# Designing an antibody Fv against a FimD/PapC C-terminal domain

The target is a FimD/PapC C-terminal domain-containing protein from Gammaproteobacteria.

Target sequence: MLAASITLIDAQHQELPLGSQVRHEQSGALAVVGWDGLVYLENLAAHNTLQVSVGDGQTCQATFELDTTQAQVPLIGPLVCQ

Starting Fv, numbered sequentially along each chain: VH: QVQLKESGPDLVQPSQTLSLTCTVSGFSLTDSASHWVRQPPGKGLEWVGTLRYEDKKTYNSALKSRLSISRDTSKNQVFLKLSSLETEDTAMYYCTRDSVRGKVFQAMHYWGQGTSVTVSS VL: DIQMTQTTSSLSASLGDRVTFSCRASQDIRDFLNWYQQKPDGTVKLLIFYADTLASGVPSRFSGSGSGTDYSLTIANLEQEDFATYFCQQSYSKLLTFGSGTKLEIK

The predicted pose of the binder on its target:
């Protein structure tokens, strides 16, 4: 099982709002953005897409690649959500 | 399994500086938040401060002028320094840590056993 | 700072009872509400985080509920080890705060 901690920022390079809802498209995994734009997800793949709801119907997307051979949980980011 | 152990002096005098160490052992993810929490005798839990991602720090407003929290990652240690001690700083002191696992980081998943500190002449 | 209010300082109950603890925040904390148990020997553990998520290893007789400013912890079918003090704590603000605690005593 692949996992990562991810930091998310918006197009203005500001941390995403606390409580933003995150869905990992490939697995359906769900998470919530904490302080510092930080989110933790499991069940990741080599190629990953995050769909993020920041409130009031506003959404954004971020993508990232993950090394499937690593044993450690990496810290990915900052990723721009746009 | 993650274990936390607080250590430091059990008796200190007013106006001195309290120095506590939290030693972390077992599996632990780097960059999870570490907290200090205290409990005066017969009273509730009081958050002292937090060391977060990228060594960002947040301190209890009433304590922040006297407070320093830091870490040494090579030794898996987190430190508390509280200067200009007063008798009201007498408390059990706990170190705690978030877990990165789960839905949200922002809860103290791991607690040490606590260390008792008395501030008295 | 966000104040957390636990109005009841103590509750009395018998083995097998169902009890509910209340916690109120001074502002909307968006479900960033945690519950902790402190045993008489001083040991503390996390029970519930993010309002209703059960922490690893915590029995299913514990549950959390609430939203906005009002939150509750429920223990069904009380057991001997459940007689302890229960604290709520908000993590919405980076300035963390605890409620004053509610002690659960055997009737």
């Amino acid at each position: 099982m692949l996992a990562a901690s991810i930091t998310l920022i918006d197009a203005q390079h500001q941390e995403l709002p606390l409580g933003s809802q995150v869905r990992h498209e490939q697995s359906g995994a769900l998470a919530v953005v904490g302080w510092d734009g930080l989110v933790y997800l499991e069940n990741l793949a080599a190629h990953n897409t995050l769909q993020v709801s920041v409130g009031d119907g506003q959404t954004c997307q971020a993508t990232f690649e993950l090394d499937t051979t690593q044993a450690q949980v990496p810290l990915i980011g900052p990723l721009v959500c746009q | 399994q993650v274990q936390l152990k607080e250590s430091g002096p059990d008796l200190v005098q007013p106006s001195q500086t309290l120095s506590l160490t939290c030693t972390v052992s077992g599996f632990s993810l780097t960059d999870s938040a570490s907290h200090w929490v205290r409990q005066p005798p017969g009273k509730g839990l009081e958050w002292v401060g937090t060391l977060r991602y990228e060594d960002k720090k947040t301190y209890n407003s009433a304590l922040k002028s006297r407070l320093s929290i830091s870490r040494d990652t090579s030794k898996n240690q987190v430190f508390l320094k509280l200067s200009s001690l007063e008798t009201e700083d007498t408390a059990m002191y706990y170190c705690t840590r978030d877990s990165v696992r789960g839905k949200v980081f922002q809860a103290m998943h791991y607690w040490g056993q606590g260390t008792s500190v008395t501030v008295s002449s | 700072d966000i104040q957390m209010t636990q109005t009841t300082s103590s509750l009395s109950a018998s083995l097998g009872d169902r009890v509910t603890f209340s916690c109120r925040a001074s502002q909307d904390i968006r479900d960033f509400l945690n519950w902790y148990q402190q045993k008489p020997d001083g040991t503390v553990k996390l029970l519930i985080f993010y309002a209703d998520t059960l922490a690893s290893g915590v029995p299913s007789r514990f549950s959390g509920s609430g939203s906005g400013t009002d939150y509750s912890l429920t223990i069904a079918n009380l057991e001997q080890e459940d007689f302890a003090t229960y604290f709520c704590q908000q993590s919405y603000s980076k300035l963390l705060t605890f409620g004053s605690g509610t002690k659960l005593e055997i009737k």

Every structure here, and every verdict on whether binding rises, falls or holds, is computed rather than measured.

## CDR-H3 and CDR-L1

Our first step is VH V104W, at a valine that rests against target V32. Does this variant outperform its parent, the starting design, at binding? No, they are predicted to perform alike. The tryptophan finds no steady partner, so its extra surface apparently goes unused. We keep the parent.

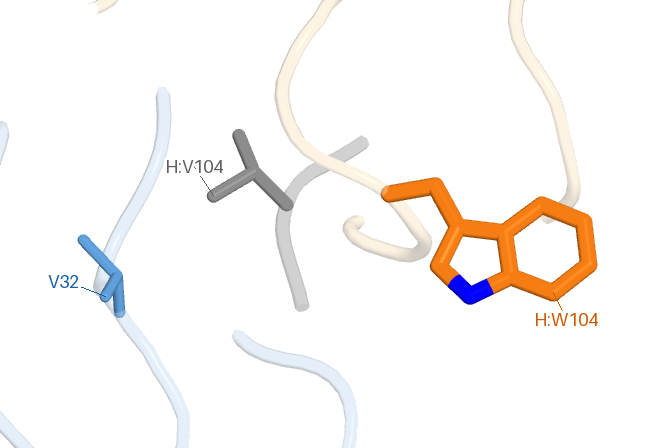
VH V104W beside target V32, with the old side chain gray, the new one orange and the target blue. These views use one predicted model apiece and draw its polar contacts as dashes; a bond that most other predictions lack is treated as absent in the text.

Next come VH G102S and VL F32S. The glycine grazes target Y40, while the phenylalanine lies against target L18 and G19. A basic question: what do these swaps do to affinity? They reduce it, in the prediction. VH S102 still only grazes target Y40, VL S32 hardly reaches target L18, and the binder shifts position. Losing the ring is a plausible cause, though the two swaps cannot be separated here.

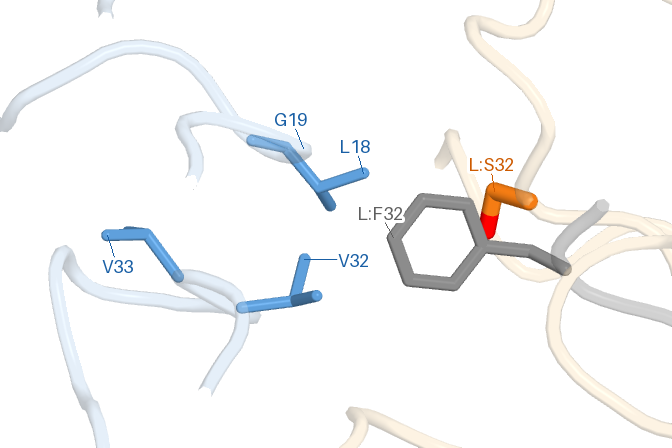
VL F32S with target L18, G19, V32 and V33.

VH K103H replaces a lysine that leans on target V32. Does binding survive intact? Yes, and it is predicted to improve, so this becomes the parent. The histidine meets target L38, as does VH V104, which also gains a hydrogen bond to the backbone of target W35 while VH Q106 loses one. The compact ring may let the loop settle better against the target's strands.

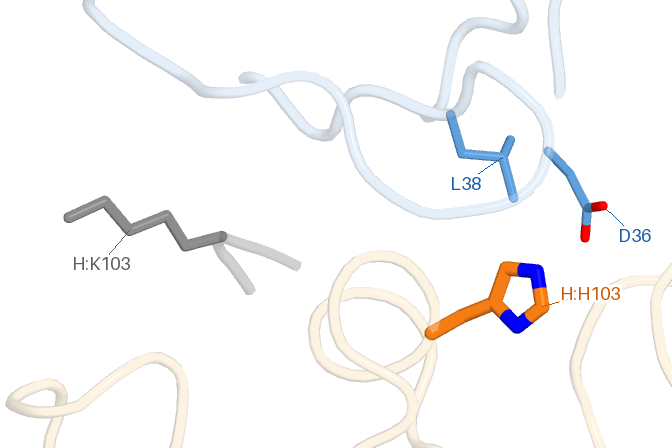
VH K103H with target D36 and L38, the old binder laid onto the new pose.

## VH position 29 and the VL aromatics

Now pair VH L29F with VL F32W. The leucine has no steady contact in this parent, and VL F32 covers target L18, G19 and G34. Does the pair bring about stronger binding? Yes, stronger binding is predicted, and both swaps carry forward. VH F29 reaches target S5, while VL W32 covers target L18, G19 and V32. In addition, VH H103 hydrogen-bonds to target S5 and VH V100 meets target V73. Both larger side chains may fill empty space, but this step cannot divide the credit.

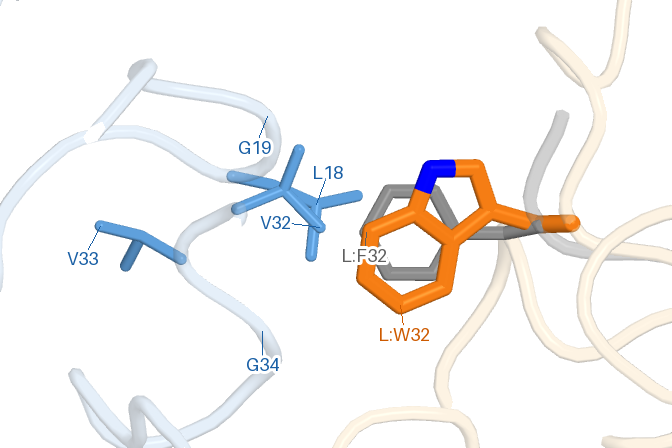
VL F32W with target L18, G19, V32, V33 and G34.

Take VH F29I with VL Y50W, whose old rings touch target S5 and V32, respectively. Would you expect this variant to keep, gain or lose binding? It is predicted to lose a great deal. VL W50 still touches target V32, but VH I29 has no steady partner, and the hydrogen bond from VH H103 to target S5 disappears. Isoleucine may lack the necessary reach, although the bulkier VL ring could share the blame.

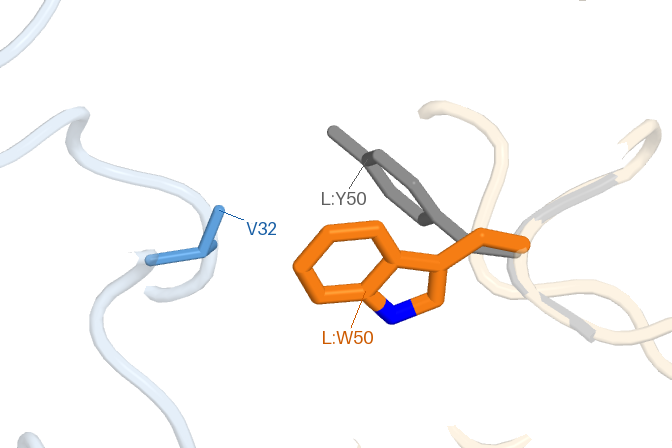
VL Y50W with target V32, the old binder laid onto the new pose.

VH F29L and VL W32Q replace the ring on target S5 and the ring across target L18, G19 and V32. Does this variant outperform the parent? No, its computed binding is far poorer. The leucine makes no lasting contact, and the glutamine retains only target L18. Two patches of packing shrink at once, which probably explains the drop.

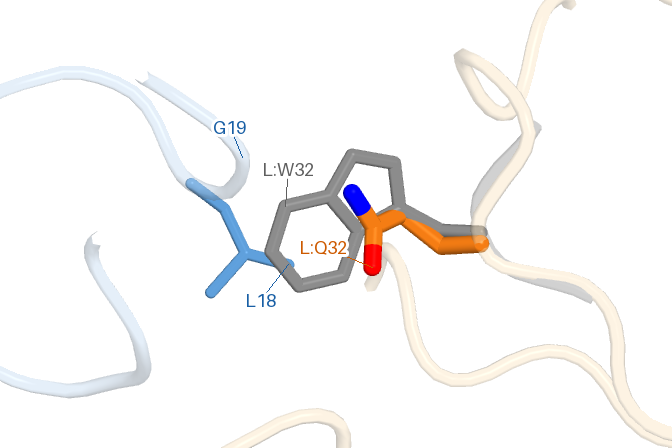
VL W32Q with target L18 and G19, the old binder laid onto the new pose.

What, then, does VL W32Q alone do to affinity, replacing only the ring over target L18, G19 and V32? It sharply reduces predicted affinity. The glutamine merely brushes target L18. This swap is damaging even with VH F29 present, presumably because a flexible polar side chain cannot cover the surface that a broad indole does.

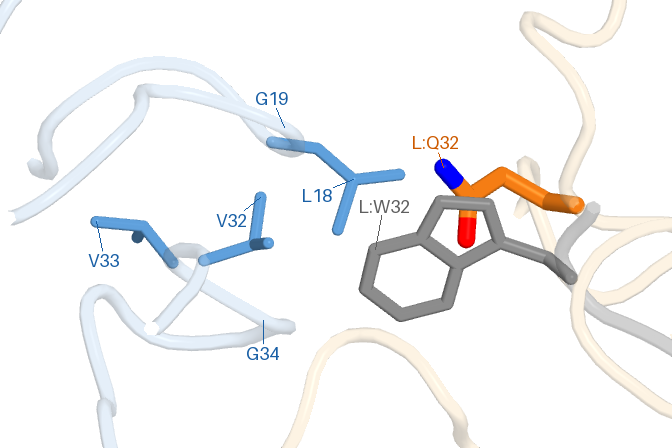
VL W32Q with target L18, G19, V32, V33 and G34.

## Around CDR-H2 and CDR-H3

VH R101K changes an arginine lying against target Y40. Does binding survive intact? Yes, it is predicted to stay about the same, and the parent stands. Lysine keeps that contact and adds a salt bridge to target E42. The cost of pulling the charges out of water may cancel their attraction.

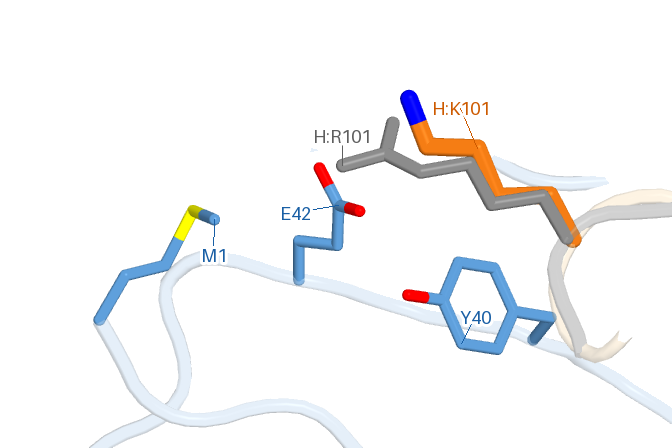
VH R101K with target M1, Y40 and E42.

Consider VH R52P with VH F105W. The arginine forms a salt bridge with target D36, and the phenylalanine sits on target V32. Do these swaps bring about stronger binding? No, modelled binding weakens greatly. Proline scarcely reaches target D36, tryptophan has no steady contact, and VH F29 and VH Y53 lose packing. VL K94 picks up a bridge to target D36, evidently without compensating. The lost charge, a constrained backbone or the oversized ring could each be responsible.

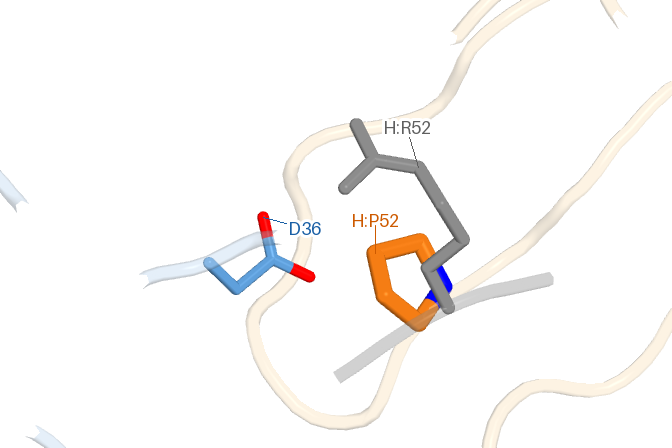
VH R52P with target D36.

This step combines VH H103Y and VL Y50V. The histidine hydrogen-bonds to target S5 and touches target Y40, while VL Y50 touches target V32. Should we expect binding to be kept, gained or lost? The prediction is a loss. VH Y103 instead hydrogen-bonds to target D36 and rests on target L38, while VL V50 falls out of contact. The new bond seemingly cannot repay what is given up at target S5 and V32.

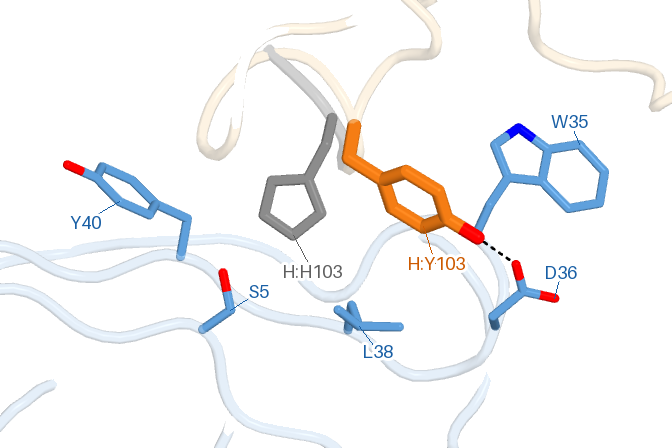
VH H103Y with target S5, W35, D36, L38 and Y40.

Now try VH Y53F with VH V104S. The tyrosine contacts target T7, D36 and L75, and the valine contacts target L38, V39 and Y40. Does the variant outperform the parent? No, it is predicted to underperform. Phenylalanine keeps the tyrosine's partners and adds target L38, whereas serine holds none of the valine's. That points to the missing nonpolar side chain at VH 104, without isolating it.

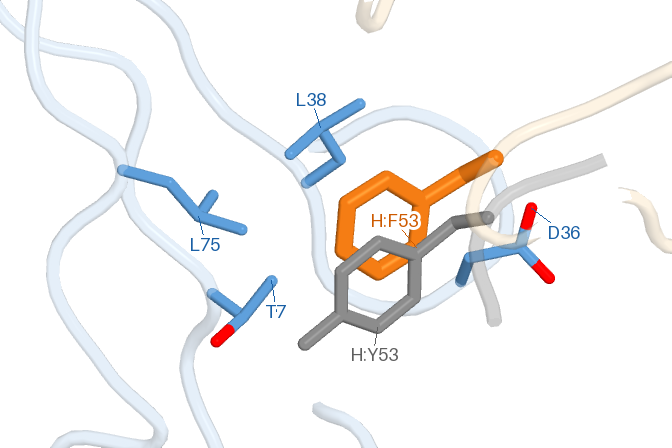
VH Y53F with target T7, D36, L38 and L75.

Suppose VH Y53F, at the ring on target T7, D36 and L75, comes instead with VH H103P, at the histidine on target S5 and Y40. What happens to affinity? It is predicted to fall. Phenylalanine preserves the packing, but proline trades the histidine's contacts for a backbone hydrogen bond with target V32, and VH V100 leaves target Y40 and V73. Proline may reshape the loop, though the missing hydroxyl could matter in both this step and the previous one.

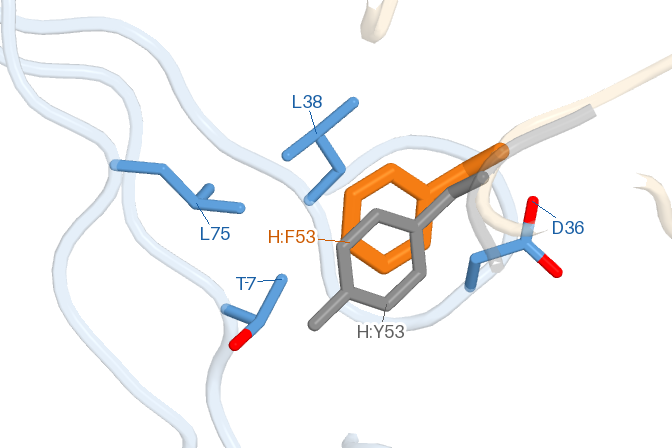
VH Y53F among target T7, D36, L38 and L75.

## CDR-L1 and CDR-H1

VL W32I puts a branched, nonpolar side chain where the indole spans target L18, G19 and V32. Does binding survive intact? No, it weakens severely in the prediction. Isoleucine holds only target L18. Taken with glutamine, this suggests that the site needs a broad, flat surface, and that hydrophobicity alone is insufficient.

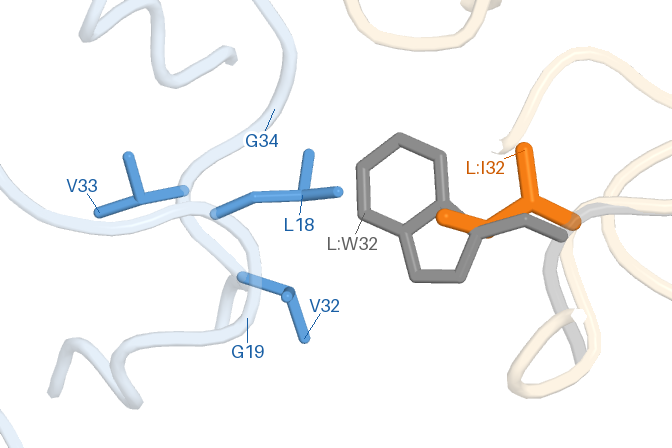
VL W32I with target L18, G19, V32, V33 and G34.

Next are VH D31V and VH R101E, where aspartate touches target L75 and arginine touches target Y40. Do they bring about stronger binding than the parent's? Yes, computed binding strengthens, and both join the parent. Valine contacts target L38 as well as L75, while glutamate only skims target Y40. VH F29 also gains target V73. Replacing a charge beside two leucines with a nonpolar group is the likeliest benefit, but neither swap is tested alone.

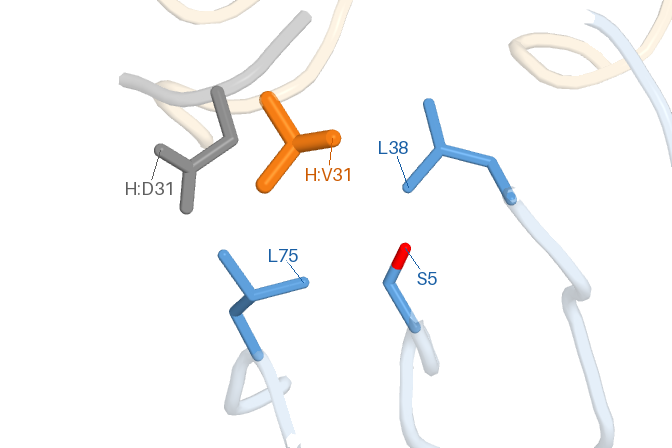
VH D31V with target S5, L38 and L75.

VH S28R lengthens a side chain that just brushes target Q72. Would you expect it to keep, gain or lose binding? It is predicted to keep it, and the parent stays. Arginine also only brushes target Q72, so this position probably lies too near the rim to contribute much.

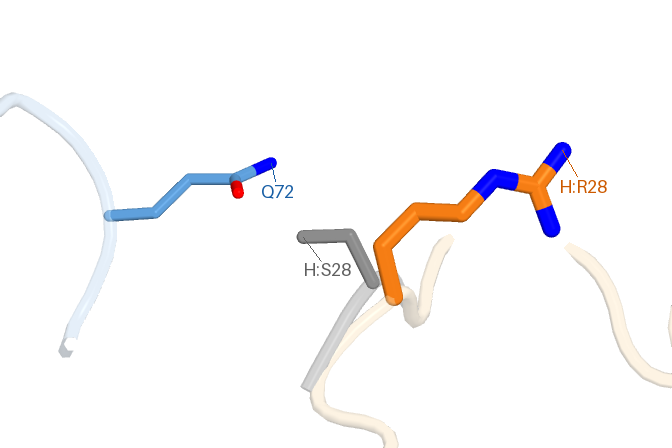
VH S28R with target Q72.

## The whole interface

The best design carries VH L29F, D31V, R101E and K103H, together with VL F32W. It is predicted to bind far better than the start, and its interface is modelled with confidence.

Final sequence: VH: QVQLKESGPDLVQPSQTLSLTCTVSGFSFTVSASHWVRQPPGKGLEWVGTLRYEDKKTYNSALKSRLSISRDTSKNQVFLKLSSLETEDTAMYYCTRDSVEGHVFQAMHYWGQGTSVTVSS VL: DIQMTQTTSSLSASLGDRVTFSCRASQDIRDWLNWYQQKPDGTVKLLIFYADTLASGVPSRFSGSGSGTDYSLTIANLEQEDFATYFCQQSYSKLLTFGSGTKLEIK

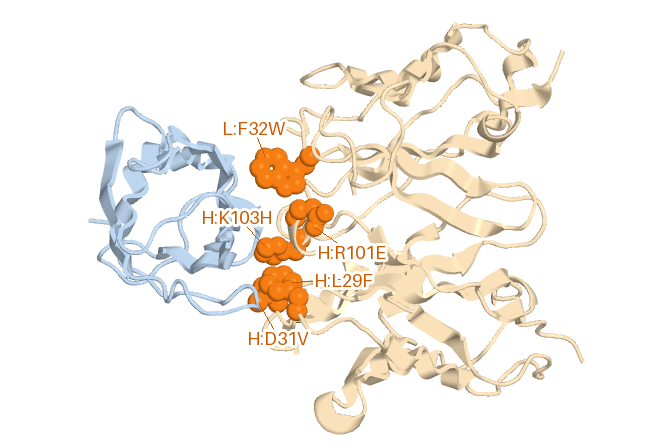
The final complex, with the target pale blue, the binder pale orange and side chains that differ from the start as orange spheres.

So what does this target want? Most clearly, the predictions favor a broad aromatic at VL 32, with tryptophan spanning target L18, G19 and V32. They also favor histidine at VH 103, which ends up hydrogen-bonded to target S5 and resting on target Y40.

Paired swaps give less certain support to phenylalanine at VH 29, against target S5 and V73, and to valines at VH 31 and VH 104, around target L38. They likewise suggest keeping VH R52 opposite target D36, and VH F105 and VL Y50 on target V32. The model also places VH Y53 on target T7, L38 and L75, pairs VH K56 with target E15 and D36, and sets CDR-L3 against target W35, though no step isolates these contacts.

VH 28 and VH 101 appear tolerant of change. The predictions argue against smaller side chains at VL 32 and, more tentatively, against aliphatic residues at VH 29, serine at VH 104 and proline at VH 52 or VH 103. They favor extra bulk only where it finds target surface to cover.